Biochemist: A tryptophan on one helix is the landmark of this site on methylated-DNA--protein-cysteine methyltransferase, a DNA repair protein, here from Bacteroidota.

The target is: MEESQTMPTRKKTSQRKSKEHNFFEDVYEVVKLIPKGRVTSYGAIARYLGTKMSARMVGWAMNAAHTQKIAAHRVVNSQGLLTGKHHFKTPTAMQRALEKDGVKVIKDKVVDFQDRLWDPSQELI

The starting minibinder, 89 residues long, is: SEEFAARMQEIGEFLENVDESADDKLEAFAREQAEDLEGDEEALQQLKDHFRAMALMLDPNDPEDRRMKRLMKRFLKKVLRALDELEQQ

Predicted complex (target, then binder):
């Protein structure tokens, strides 16, 4: 009864999704390169990928990353805070993954954050 | 999935660039998204979950993050309203 009325609409909608570049894939490729024991920030990734990309756009990408085989736990905010922890399975999963990497976390903040910071603009040429 | 990631990228780019006062543009885009989501309860739930996680990442002390949170809330309401309207057709 209701199925036949939706098909034409979906065809038109699908056409608008054609994109030449996928910023999310670009973000995921950078995240794959973050070494164990290091972290980076949403803003650092955004600066590396270009002026069009904002830290919030990287956040959109990281939030969608749960189906990717990448170390999403290695991306934190510019203050070293685990603001992305809510897209992990449990409230402590992000911290536990970082601690398995050897990165100490206290009160949702990476200890010695500046020493741990891996800036792709400096590290990838 | 690739479809989910592409949808989130499109929504994110739109919300990052839309003028908060341009309610007509927000409503038109929300209707386009509702039409794409019609009948796909899993995709709708993924959108809701993604928005919740994103809102929890935002800094309440940053005016631009507060603006984004307001836009996300309005957008989701418009998507849900548009879905209700489509189901009544």
């Amino acid at each position: 009864m209701e199925e036949s009325q939706t098909m034409p609409t979906r065809k038109k909608t699908s056409q608008r999704k054609s994109k030449e570049h996928n910023f999310f894939e670009d973000v995921y490729e950078v995240v794959k390169l973050i070494p164990k024991g290091r972290v980076t920030s949403y803003g650092a990734i955004a600066r590396y990928l270009g002026t069009k990309m904002s830290a919030r756009m990287v956040g959109w990408a990281m939030n969608a990353a749960h189906t990717q085989k990448i170390a999403a736990h290695r991306v934190v905010n510019s203050q070293g805070l685990l603001t992305g922890k809510h897209h992990f399975k449990t409230p402590t999963a992000m911290q536990r993954a970082l601690e398995k990497d050897g990165v100490k976390v206290i009160k949702d903040k990476v200890v010695d954050f500046q020493d741990r910071l891996w800036d792709p603009s400096q590290e990838l040429i | 999935s690739e479809e989910f990631a592409a949808r989130m990228q499109e929504i994110g780019e739109f919300l990052e660039n839309v003028d908060e006062s341009a309610d007509d543009k927000l409503e038109a885009f929300a209707r386009e998204q509702a039409e794409d989501l019609e009948g796909d309860e899993e995709a709708l739930q993924q959108l809701k979950d993604h928005f919740r996680a994103m809102a929890l990442m935002l800094d309440p002390n940053d005016p631009e993050d507060r603006r984004m949170k307001r836009l996300m809330k309005r957008f989701l309401k418009k998507v849900l309203r548009a879905l209700d309207e489509l189901e009544q057709q």

How do they meet?

Structural biologist: Every structure and binding effect here is a computational prediction, with no experimental measurement behind it. Binder helices 1, 3 and 4 surround that tryptophan, the target's W60, and acidic binder residues pair with the target's R16 and R56. Each variant is built on and compared with the current lead, the best design so far.

Biochemist: What does A5S/E13M do in helix 1?

Structural biologist: Computed binding is about level, so the starting design stays. Binder M13 keeps the glutamate's contact with target M57 and adds target F23, while binder residue 5 only grazes the surface as either alanine or serine.

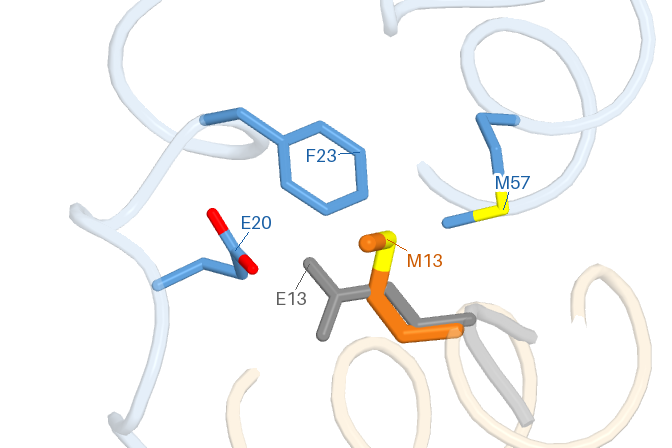
E13M is shown with the old side chain gray, the new one orange, and target residues E20, F23 and M57 blue. Each close-up shows one of several predicted models, with close polar atoms joined by dashes; the text counts only contacts that most of the models share.

Biochemist: And E10Y/L56D?

Structural biologist: It scores far below the current lead. In helix 1, tyrosine gives up the salt bridge to target R16, and in helix 3, aspartate loses leucine's packing against target H86. The binder also shifts, parting its M8 from target F24 and its D36 from target R16. Either mutation could be responsible.

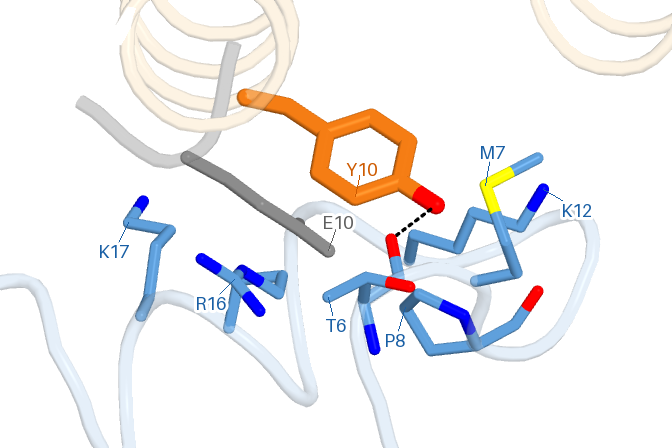
E10Y is shown with target residues including K12, R16 and K17.

Biochemist: What about M54Q, in helix 3?

Structural biologist: The modelled interface improves, and this becomes the current lead. Methionine rested against the target's R56 and W60. Glutamine still lies against W60, but also hydrogen-bonds to the backbone of both residues and to target N63. Its amide probably satisfies polar groups that methionine could only cover. The binder's M8 and H50 gain hydrogen bonds to target W60 too, and its I11 replaces its L15 against the ring.

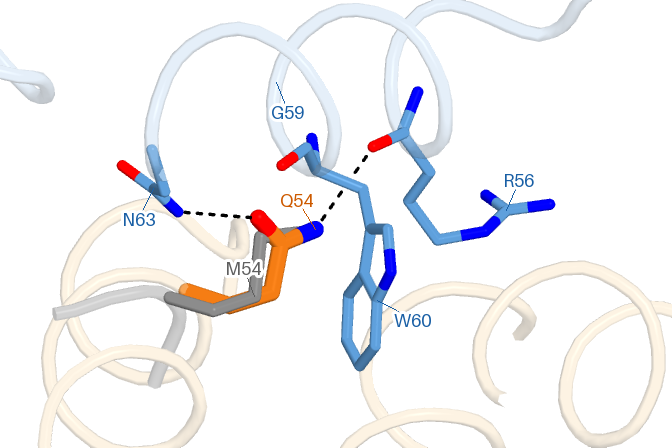
M54Q is shown with the target's R56, G59, W60 and N63.

Biochemist: How does M8D fare?

Structural biologist: Computed binding goes down sharply. In helix 1, the methionine side chain sits against target F24, and its backbone hydrogen-bonds to target W60. With aspartate, the binder cannot be placed reliably, so its contacts are unknown. A short, charged side chain is plausibly a poor partner for that aromatic surface.

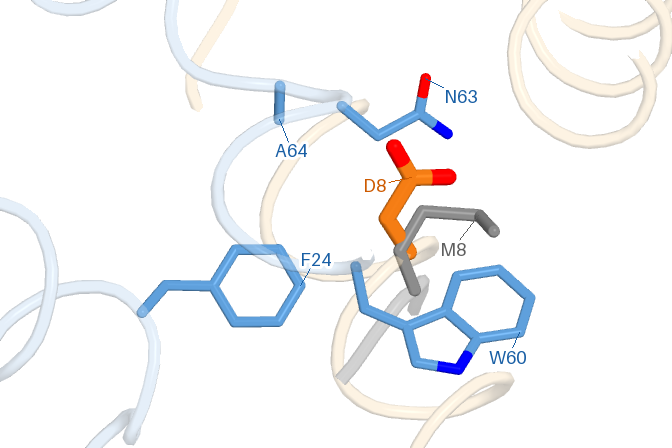
M8D is shown with the target's F24, W60, N63 and A64.

Biochemist: What happens with F4L/A6M/D65E?

Structural biologist: The modelled interaction gets much weaker. In helix 1, leucine loses phenylalanine's packing on target A64 and merely brushes target H66, while binder residue 6 has no lasting contact either way. In helix 4, glutamate preserves the salt bridge to target R56. The binder's M8 hydrogen bond and I11 packing with target W60 also go. I suspect the missing ring, but F4L is not isolated.

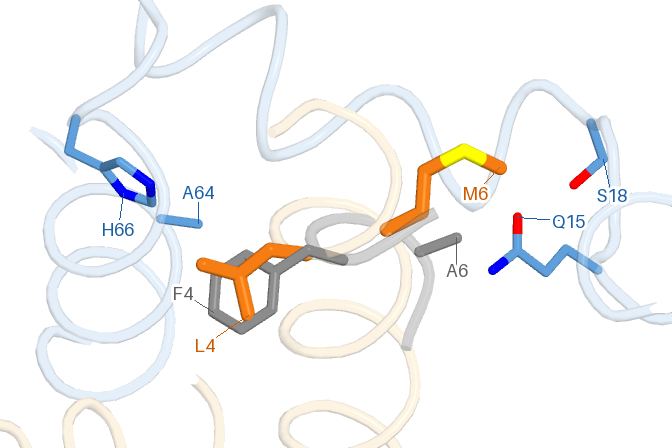
A6M and F4L are shown with the target's Q15, S18, A64 and H66.

Biochemist: And M57S/E64K?

Structural biologist: That pair is predicted to impair binding. The binder's M57, in helix 3, covers the target's Y42, T83 and G84, whereas serine hardly reaches the surface. In helix 4, the new lysine touches target R56, putting positive charges close together. Lost packing and repulsion could both contribute.

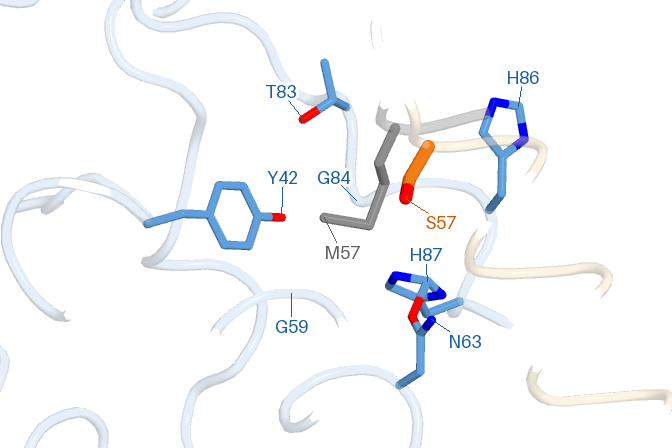
M57S is shown with target residues including Y42, T83, G84 and H86.

Biochemist: What does H50Q do?

Structural biologist: The modelled interface deteriorates. This helix 3 histidine lies across the target's W60, N63 and A64 and hydrogen-bonds to the W60 backbone. Glutamine packs and bonds only with N63, and the binder's M8 hydrogen bond and I11 packing with target W60 disappear. The histidine's broader coverage seems useful.

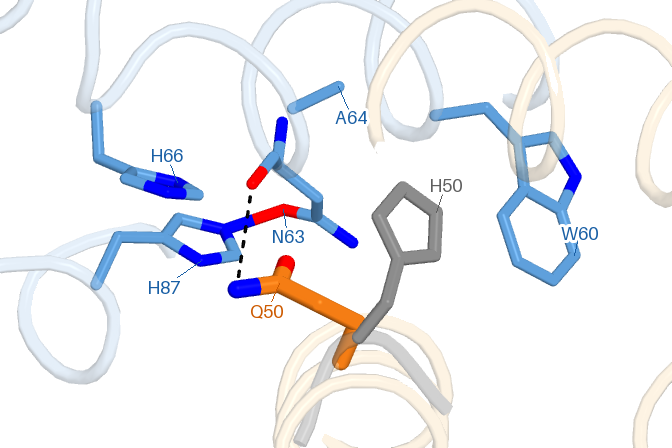
H50Q is shown with target residues including W60, N63 and A64.

Biochemist: How about H50L/L56G/M57I, all in helix 3?

Structural biologist: It scores about the same as the current lead and is not kept. Leucine loses histidine's hydrogen bond but still covers the target's W60, N63 and A64, consistent with packing being important there. Glycine gives up the packing on target H86, and isoleucine meets the target's Y42 and G59. Gains and losses may cancel.

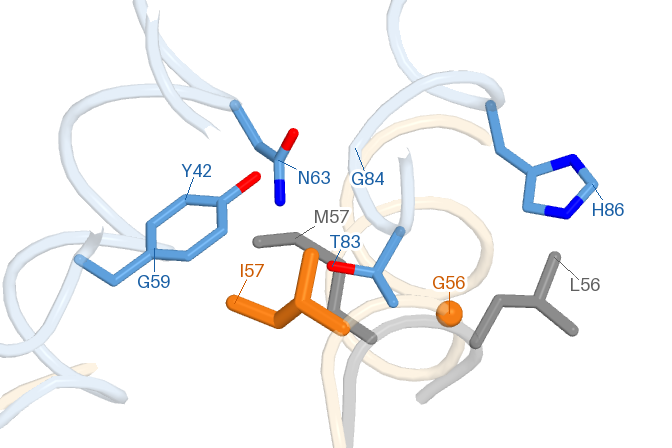
M57I and L56G are shown with target residues including Y42, G59, T83 and H86.

Biochemist: And M57H alone?

Structural biologist: Computed binding goes down. Histidine retains methionine's contacts with the target's Y42 and T83 and adds a hydrogen bond to the T83 backbone, but leaves target G84. Meanwhile, the binder's H50 and Q54 lose their hydrogen bonds to the target backbone. Accommodating the rigid, polar ring may disturb these helix 3 neighbours.

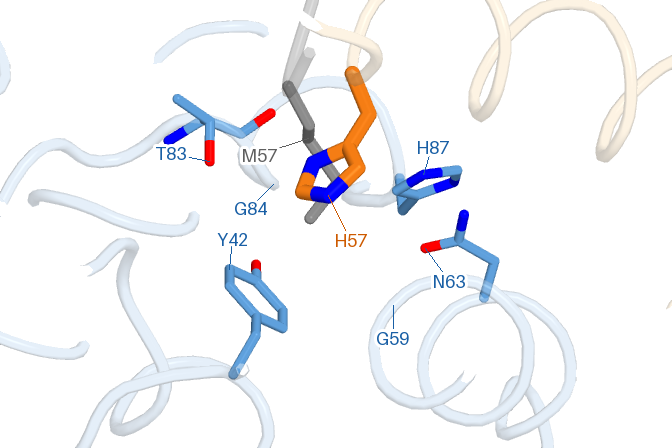
M57H is shown with target residues including Y42, T83 and G84.

Biochemist: What comes of D36H/M57I/M68F?

Structural biologist: The modelled interaction gets stronger, and all three mutations enter the current lead. In helix 4, methionine touched only target R56, whereas phenylalanine also reaches the target's M57 and W60. Isoleucine keeps a hydrophobic side chain on the target's Y42 and G84. Binder residue 36, in helix 2, has no stable contact before or after, and binder F4 slips off target A64. The new ring is an attractive explanation, though its share cannot be separated.

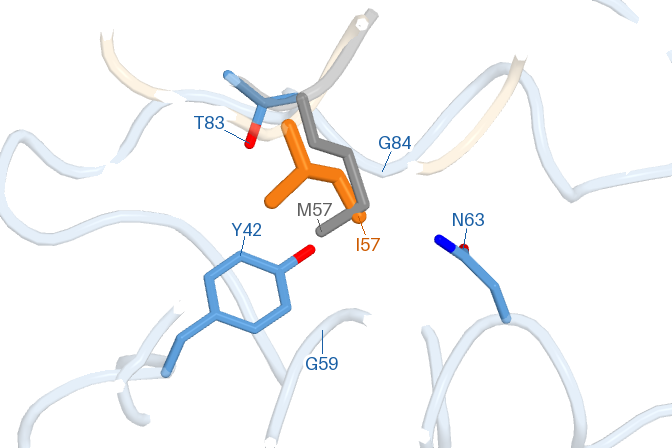
M57I is shown with the target's Y42, G59, N63, T83 and G84.

Biochemist: What about Q9Y/L56M?

Structural biologist: Predicted binding hardly moves, so neither is kept. In helix 1, tyrosine lies against the target's N22, F23 and F24, just as glutamine does. In helix 3, methionine takes over leucine's contact with target H86.

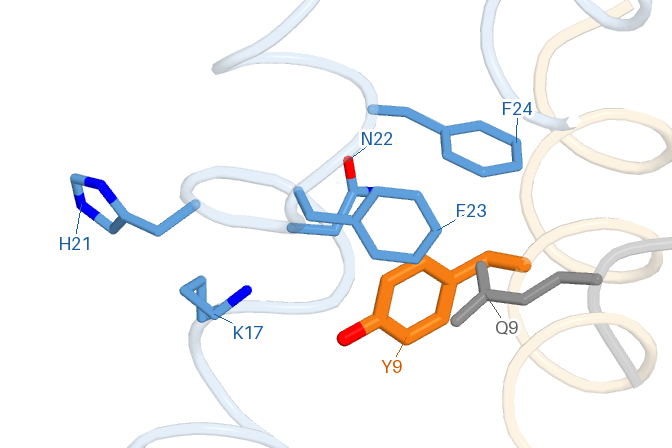
Q9Y is shown with target residues including N22, F23 and F24.

Biochemist: And L15R/F51I/L56Q?

Structural biologist: This variant is predicted to impair binding severely. Beforehand, binder L15 in helix 1 skims target W60, binder F51 in helix 3 rests on it, and binder L56 meets target H86. Afterwards, no dependable pose emerges, so contacts cannot identify the cause. Adding charge and removing a ring beside the tryptophan might disrupt its hydrophobic surroundings.

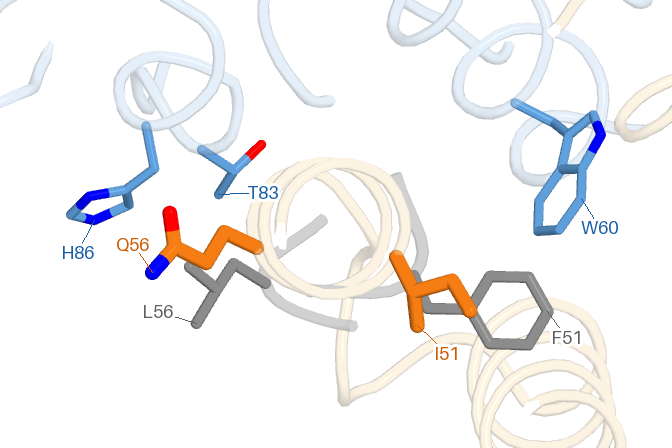
L56Q and F51I are shown with the target's W60, T83 and H86, with the variant laid onto the earlier design's pose.

Biochemist: What does A5S do by itself?

Structural biologist: The modelled interface is essentially unchanged, and alanine stays. Both small side chains make only glancing contact with target F24, so the hydroxyl appears to add little.

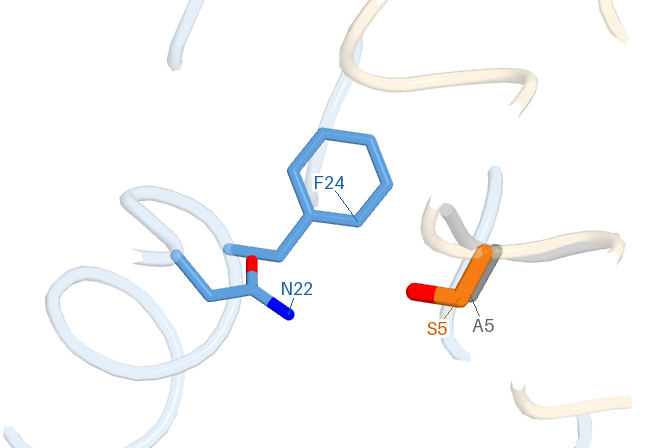
A5S is shown with the target's N22 and F24.

Biochemist: And F51L?

Structural biologist: It scores roughly level with the current lead, which stands. Leucine sits against target W60 as phenylalanine does, suggesting that this contact needs no aromatic ring from the binder.

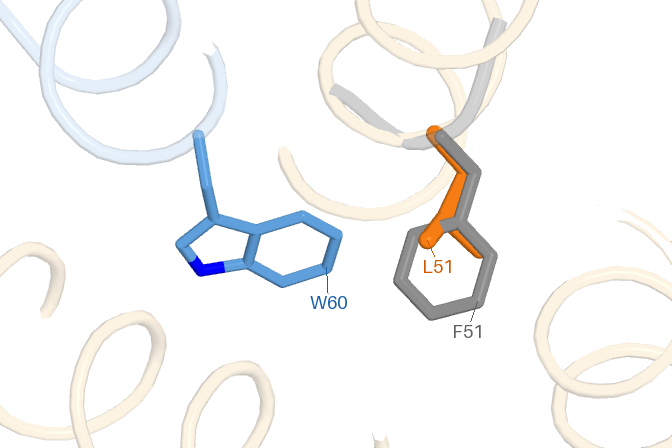
F51L is shown with the target's W60.

Biochemist: How does E16M/Q54L fare?

Structural biologist: The modelled interface deteriorates greatly. In helix 1, glutamate hydrogen-bonds to target S54 and forms a salt bridge with target R56; methionine instead lies against the target's F23, M57 and W60. In helix 3, leucine touches the target's G59 and W60 but lacks glutamine's hydrogen bonds. The binder's M8 and Q9 also lose packing. Hydrophobic contact apparently cannot replace these polar links, though the blame cannot be divided between the mutations.

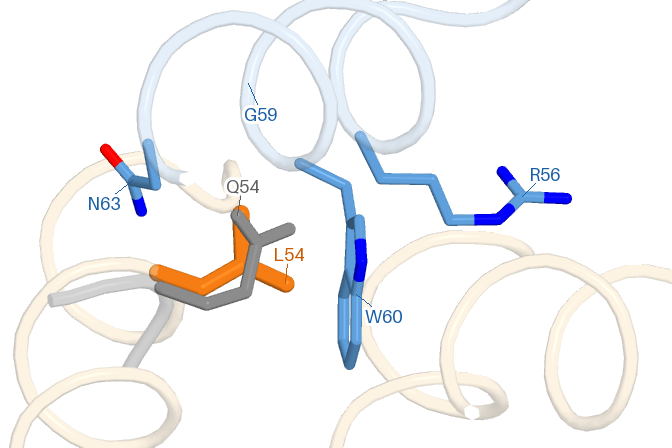
Q54L is shown with the target's R56, G59, W60 and N63.

Biochemist: What about E13M by itself?

Structural biologist: Computed binding stays about where it is, and glutamate remains. Either side chain rests on target F23, so the charge seems to matter little here.

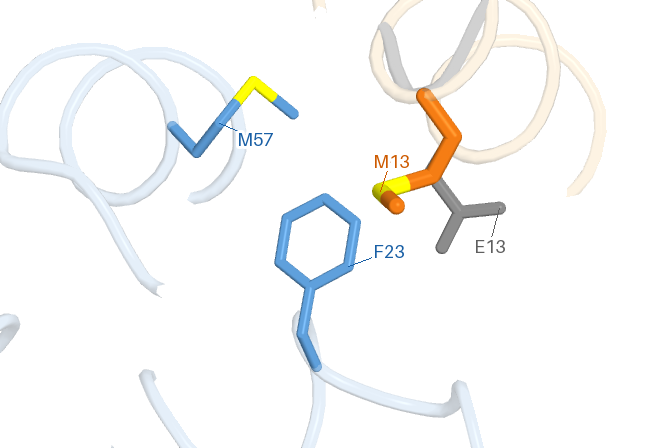
E13M is shown with the target's F23 and M57, with the old binder laid onto the new pose.

Biochemist: And F4Y/H36E?

Structural biologist: Computed binding goes up, and both mutations are kept. Neither old residue holds a steady contact. Now tyrosine in helix 1 settles against the target's A64, H66 and T67, while glutamate in helix 2 forms a salt bridge with target R16. Binder I57 also gains target G59. A ring with a polar tip may suit that partly polar patch, and an acid complements arginine, so either could contribute.

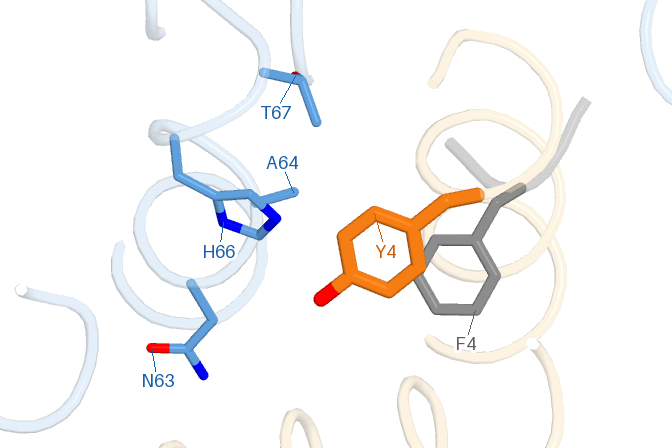
F4Y is shown with the target's N63, A64, H66 and T67, with the old binder laid onto the new pose.

Biochemist: Which design is best overall?

Structural biologist: That one, which carries F4Y/D36E/M54Q/M57I/M68F relative to the start. It scores far above the starting design, and its interface is predicted with confidence.

Its sequence is: SEEYAARMQEIGEFLENVDESADDKLEAFAREQAEELEGDEEALQQLKDHFRAQALILDPNDPEDRRFKRLMKRFLKKVLRALDELEQQ

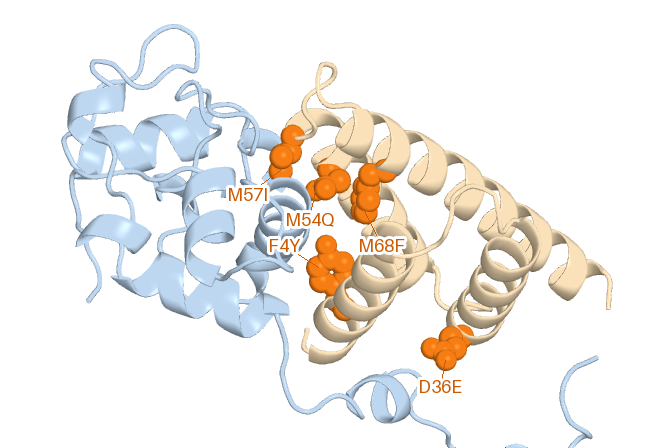
The whole final complex is shown with the target pale blue, the binder pale orange and the side chains that differ from the start as orange spheres.

Biochemist: So what does this target want from a binder?

Structural biologist: The predictions favor packing around target W60, supplied by the binder's I11, H50, F51 and F68, together with hydrogen bonds into that target helix. Glutamine at binder position 54 has the clearest support, since it improves the modelled interface on its own. Position 50 seems to need broad coverage, and position 51 accepts leucine.

Around that centre, they favor hydrophobic side chains: binder M8 against target F24, and isoleucine or methionine at binder position 57 against target Y42. Acids face the arginines, with binder E16 and D65 at target R56, and binder E10 and E36 at target R16. Binder Y4 extends the interface, though the evidence for it and for the acids comes from combined mutations.

Binder positions 5, 9 and 13 tolerate the substitutions tried. The predictions argue against aspartate at binder position 8, glutamine at 50 and histidine at 57, and against trading the polar links of both 16 and 54 for hydrophobic contact.